A lysine on one helix of the target, a DUF1643 domain-containing protein from Enterococcus, sits among acidic, aliphatic and aromatic side chains of the 66-residue minibinder that serves as our starting design. All structures and binding outcomes described here come from computational prediction, and none has been measured.

Target sequence: MINKQLITIKSEAWSDETNTHRYVLRREWFEGTEDKKGNLAAVVTIRPSSTSPYTEDLTMMLIEKNVRQLGFSGFIAVNLFSSIEAKDRASFLKGMDKQSLEVFTTVLSEKRISQIIFAVGSIVKTNSVAMDQTKRCYNLLTPKQKKLTKVLVNSTGAIAHPLSVYARKKWLLGKTECLFSKAGDLAKK

Starting binder sequence: DMDLTIYLYRTEDGKYDILVFQYGDEYRWVLFDKNETILDVGEANKKEMKKYLKSFKKLKLIRKKN

Modelled complex:
């Protein structure tokens, strides 16, 4: 007897009219054809690599794998900066516009979100623009949303990026205090 | 806590925009300059939000989105 399993995957990307900013990448999966609307993880990254709903860069592949391993039915990826990563660094500030923040706040109000994960890596400790934006995005969260918020960390409690050797096999989630400590500090709590 | 309302205010002189996110009685706001640079971010209850908006002499409501 041959076992058959059907999985439905939906992928949706929100971008601006000029395709220079991606605000959201949403991917969901469920067995069969009936969407049971399971819980979602919101994942905050630095910058998008592409505006396409087909985005398959290694960072997004690792996010998808690990969010699935954590038991979620999908993710909503949002960014500290909405400008495409392939742009020069001068475009950093353009990803902080009003539309970027409106979309960020709107999608994070999604009722199915049961976890918010800052998967931003150590650059937020060494780059003042990234650090300031991390603080701003975190401070836009309501108390309820902050309670759902964790940070991707390595085994010593330091901030990790999805591409790091420490995060490839299994995600560890730490407290948000590590976002605001100095670069190189270990989570001491 | 479920219903988000977004307001965009602009000072009469056009120097500042205030983007306000309302979740019931909780507010978050972002102050922008004319070049869309974030100058400040804050949180507020209803009274604090009204006081903050009043600290700008003349504001226009540019848009409201539910």

That lysine is Lys98, and it forms salt bridges with binder Asp17 and Glu36. The binder's strands also cover target Leu101, Glu102 and Thr105, and reach a second helical stretch around Arg136 and Leu140. Every edit is made in the binder, and each mutant is compared with the reference, meaning the best design so far.

The first mutant, Glu36→Asp, is predicted to be neutral. From its loop, the glutamate rests against target Asp97 and Lys98, close to a like charge on one and paired with the opposite charge on the other. The shorter aspartate keeps the salt bridge while giving up both the packing and the close approach to Asp97, effects that may cancel. Binder Asp1 also picks up a contact with target Lys111. The starting design remains the reference.

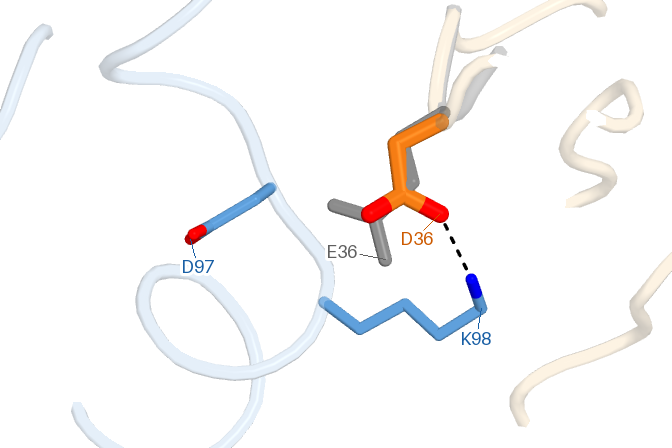
Glu36→Asp beside target Asp97 and Lys98, with the old side chain in gray, the new one in orange and target residues in blue. Each close-up shows one of several predicted models, with close polar atoms joined by dashes; the text counts only contacts that most of the models share.

Thr37→Arg is predicted to be beneficial. The threonine, in the same loop, has no lasting contact with the target, whereas arginine reaches target Leu93. Arginine's long hydrocarbon stem can lie against nonpolar groups, which plausibly explains the gain, even though binder Tyr23 loses touch with target Thr105. This mutant becomes the reference.

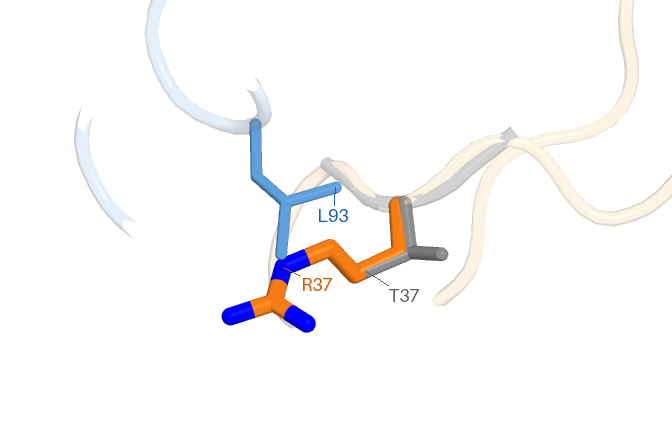
Thr37→Arg with target Leu93.

On the third strand, Phe32→Tyr is predicted to be advantageous. Both rings lie against target Asp97 and Lys98, but the added hydroxyl also hydrogen-bonds to the backbone of target Met96 and Asp97. These bonds seem to outweigh the contact with target Leu101 that both this position and binder Val30 lose. Tyr32 is carried forward.

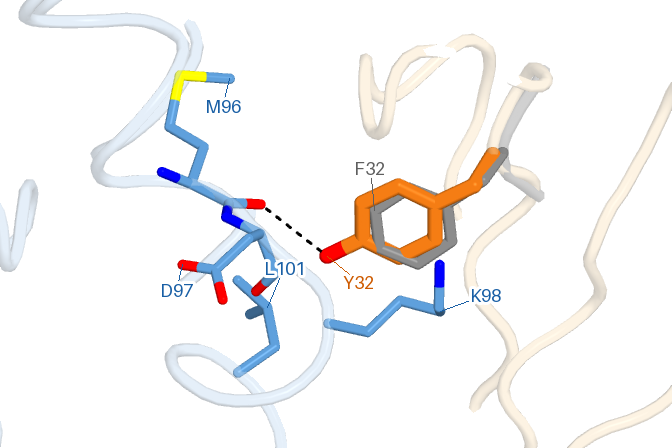
Phe32→Tyr among target Met96, Asp97, Lys98 and Leu101.

The double mutant Glu26→Asp/Val41→Met is predicted to be beneficial. On the fourth strand, methionine keeps valine's contacts with target Arg136 and Leu140 and extends to Asn139. On the third, Asp26 only grazes target Pro143, where the glutamate sits snugly, and binder Val30 regains target Leu101. Methionine's greater reach is an appealing explanation, but neither edit is tested alone. Both enter the reference.

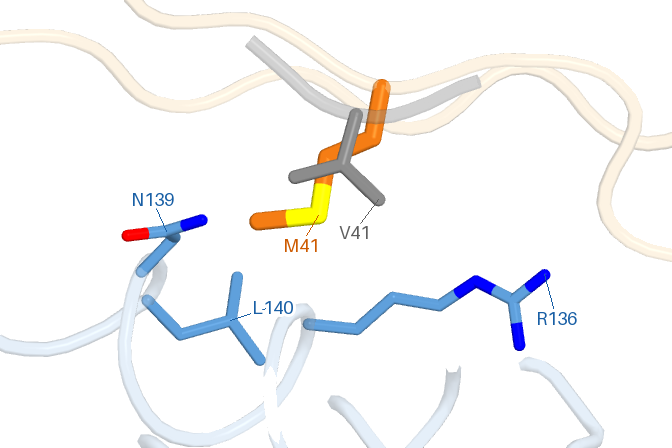
Val41→Met with target Arg136, Asn139 and Leu140.

Ile6→Arg, on the first strand, is predicted to be damaging. One might expect arginine to pair with target Glu102, against which the isoleucine lies. Instead it leaves Glu102 and hydrogen-bonds to target Thr106, apparently a poor exchange for the lost packing. The reference keeps Ile6.

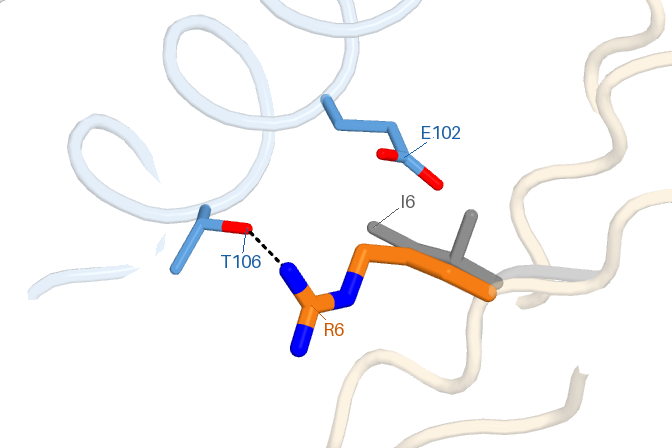
Ile6→Arg with target Glu102 and Thr106.

At the binder's amino terminus, Asp1→Asn is predicted to be tolerated, with no clear gain or loss. The salt bridge to target Lys144 disappears, and the asparagine merely brushes target Ser109 and Lys111. Meanwhile, binder Arg10 no longer sits near the like charge of target Lys98. That relief may offset the loss, or an ion pair at a chain end may simply be worth little. The reference is unchanged.

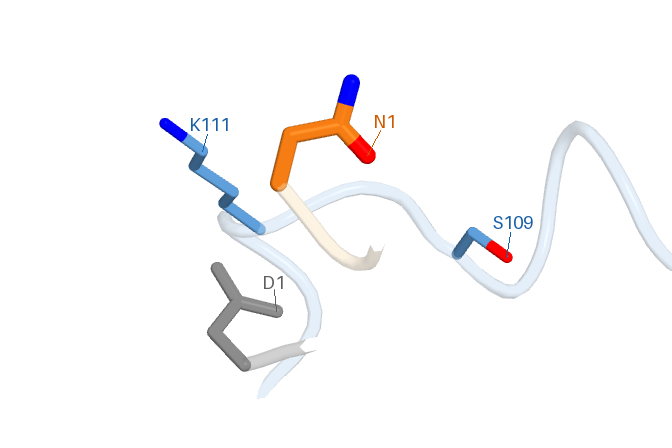
Asp1→Asn near target Ser109 and Lys111, with the old binder laid onto the new pose.

Together, Tyr32→Phe/Met41→Lys are predicted to be strongly deleterious. The mutant cannot be placed reliably on the target, so it offers no new contacts to interpret. Chemically, it removes the hydroxyl that bonds to the target backbone and puts a positive charge where methionine meets target Arg136 and Leu140. Either could hurt, and both edits are discarded.

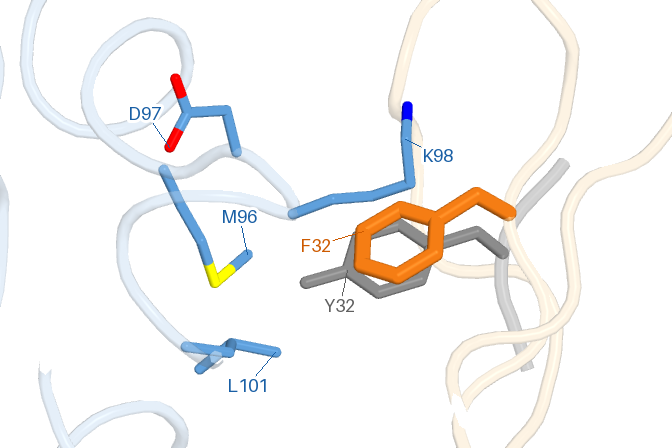
Tyr32→Phe with target Met96, Asp97, Lys98 and Leu101.

Glu36→Gly is predicted to be severely damaging. In the current reference, Glu36 lies against target Asp97 and Lys98, holding the lysine by both a salt bridge and a hydrogen bond to its backbone. Glycine maintains none of this. Binder Tyr32 also loses its bonds to the target backbone, and Met41 its contact with target Asn139, suggesting that the glutamate helps seat the wider interface. Glu36 stays.

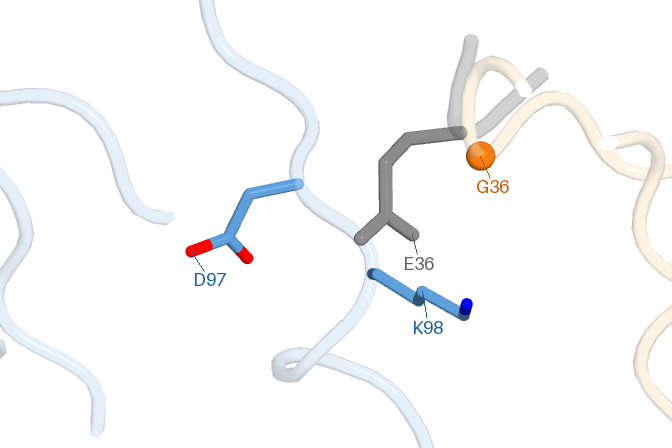
Glu36→Gly with target Asp97 and Lys98.

The pair Glu36→Trp/Met41→Tyr is predicted to be highly deleterious. No dependable arrangement of the complex emerges. Bulky rings replace both the acid that engages target Lys98 and the flexible chain lying over target Arg136, Asn139 and Leu140. Lost charge pairing and crowding are both plausible, but the edits cannot be judged separately. Neither is kept.

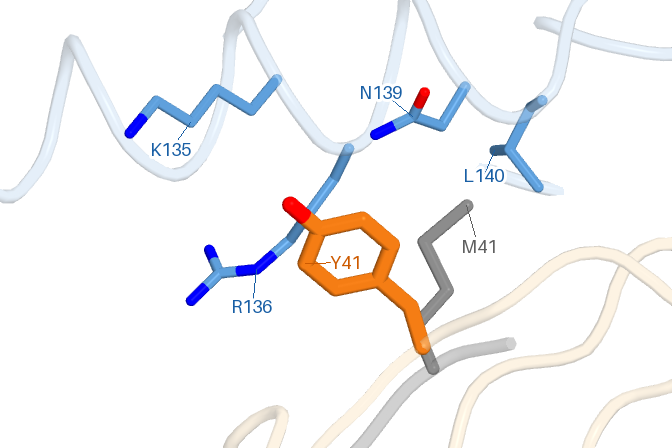
Met41→Tyr with target Lys135, Arg136, Asn139 and Leu140.

The single edit Glu36→Tyr is predicted to be strongly damaging. Tyrosine still touches target Lys98, but the salt bridge, the backbone hydrogen bond and the contact with target Asp97 are gone. Binder Leu8 and Asp17 let go of the lysine as well. Since aspartate is tolerated here in the starting design, while glycine and tyrosine fare badly in this one, negative charge appears to be what matters. The reference stands.

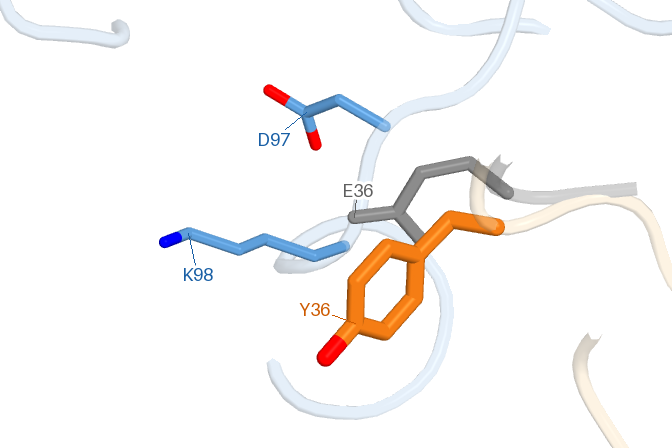
Glu36→Tyr with target Asp97 and Lys98.

On the second strand, Phe21→Ile is predicted to be deleterious. The phenyl ring spans both helical stretches, touching target Leu101, Glu102, Thr105 and Leu140, whereas isoleucine reaches only Thr105. Binder Leu4 also parts from target Thr105, and binder Leu19 from target Lys98. Both side chains are hydrophobic, so the difference probably lies in the ring's breadth. Phe21 is retained.

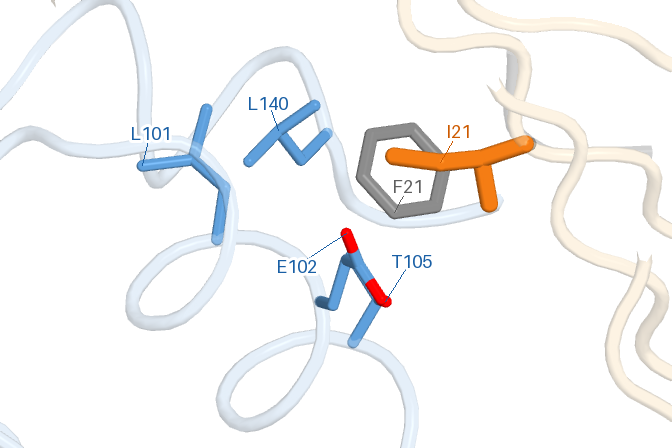
Phe21→Ile with target Leu101, Glu102, Thr105 and Leu140.

Asp17→Gln/Arg28→Phe is predicted to be severely damaging. In the reference, Asp17 pairs with target Lys98, while Arg28, on the third strand, lies against target Leu140 and hydrogen-bonds to the backbone of Asn139 and Leu141. Glutamine lacks the charge and phenylalanine the side-chain donors, so separate anchors may fail together. The mutant's placement is too uncertain to confirm this, and it is set aside.

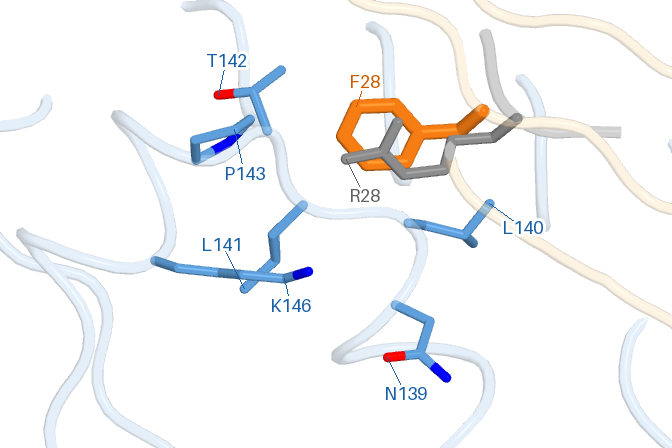
Arg28→Phe with target Asn139 through Pro143 and Lys146.

In combination, Asp26→Val/Arg28→Tyr are predicted to be deleterious. Valine gives up a glancing contact with target Pro143. Tyrosine settles against target Leu140 and Thr142 but makes none of arginine's backbone hydrogen bonds. Those bonds look like the greater loss, although this mutant cannot apportion the blame. The reference is again unchanged.

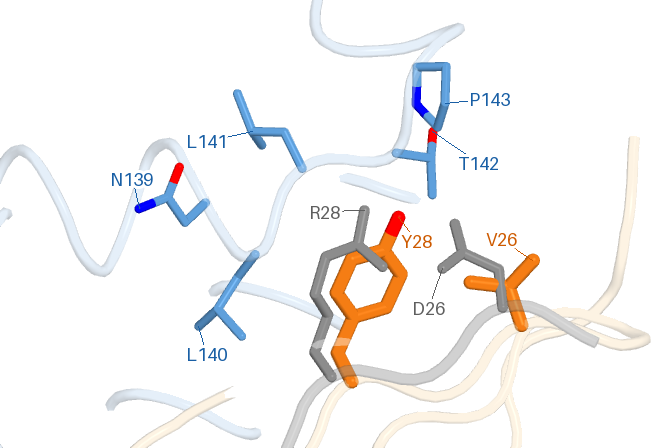
Asp26→Val/Arg28→Tyr with target Asn139 through Pro143.

Made alone, Arg28→Asp is predicted to be highly damaging. An acid might seem attractive, because the arginine sits near the positive charge of target Lys146. Yet aspartate keeps only the contact with target Leu140, and binder Met41 slips away from target Asn139. A carboxylate cannot donate hydrogen bonds to backbone carbonyls, and the loss of arginine's bonds would fit the phenylalanine and tyrosine mutants too. Arg28 stays.

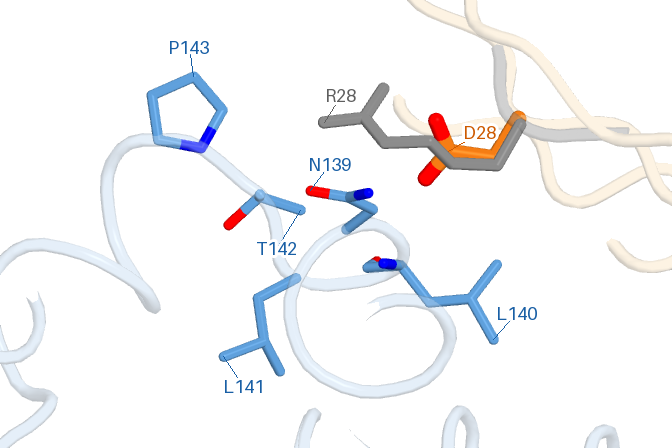
Arg28→Asp with target Asn139 through Pro143.

Asp17→Pro, on the second strand, is predicted to be strongly deleterious. The edit removes an acid that both rests against and pairs with target Lys98, and no trustworthy complex results. Proline also lacks a backbone amide hydrogen and often distorts strands, so the harm may involve the binder's fold as well as the salt bridge. The edit is not adopted.

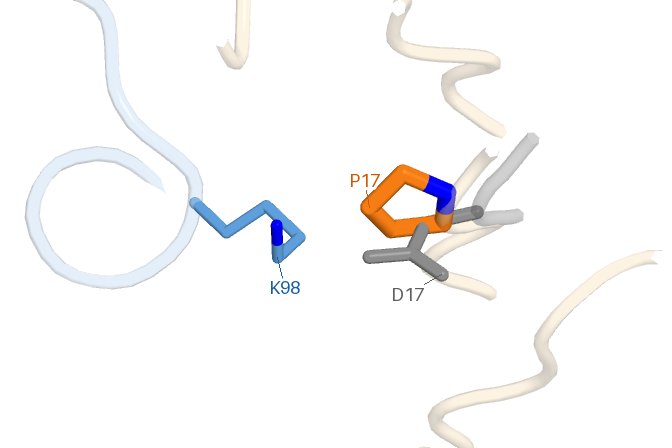
Asp17→Pro with target Lys98, the mutant laid onto the earlier design's pose.

The best design overall is therefore Glu26→Asp/Phe32→Tyr/Thr37→Arg/Val41→Met. It is predicted to be far better than the starting design, and its interface is modelled with confidence. Arg37's contact with target Leu93 is not a steady feature of the final model, so that explanation for its benefit remains tentative.

Final binder sequence: DMDLTIYLYRTEDGKYDILVFQYGDDYRWVLYDKNERILDMGEANKKEMKKYLKSFKKLKLIRKKN

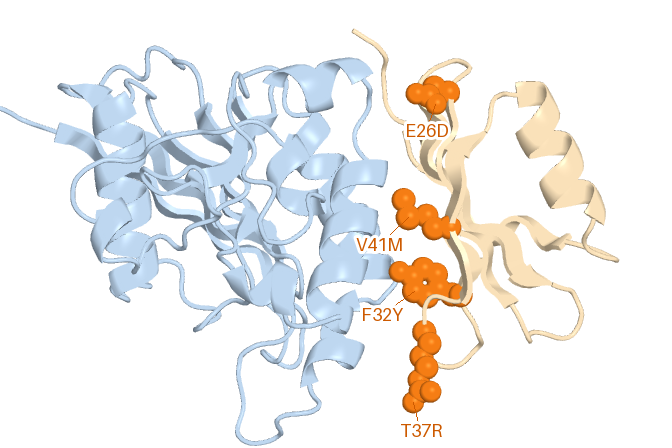
The whole final complex, with the target in pale blue, the binder in pale orange and the side chains that differ from the start as orange spheres.

For this target, the predictions favor a hydrophobic center held between polar anchors. At one side, binder positions 17 and 36 are best left acidic to meet target Lys98, with Tyr32 offering its hydroxyl to the nearby target backbone. At the other, binder Arg28 supplies hydrogen bonds to the backbone of target Asn139 and Leu141. Between them, the models prefer a broad ring at binder position 21 and nonpolar packing at 6. They also favor arginine at 37, and a flexible methionine at 41 together with Asp26, while the charge at position 1 appears dispensable. They argue against removing the acids around target Lys98, replacing binder Arg28 with a ring or an acid, shrinking Phe21, putting arginine at 6 or introducing proline at 17. Lysine and tyrosine at 41 are suspect too, though each appears only alongside another edit.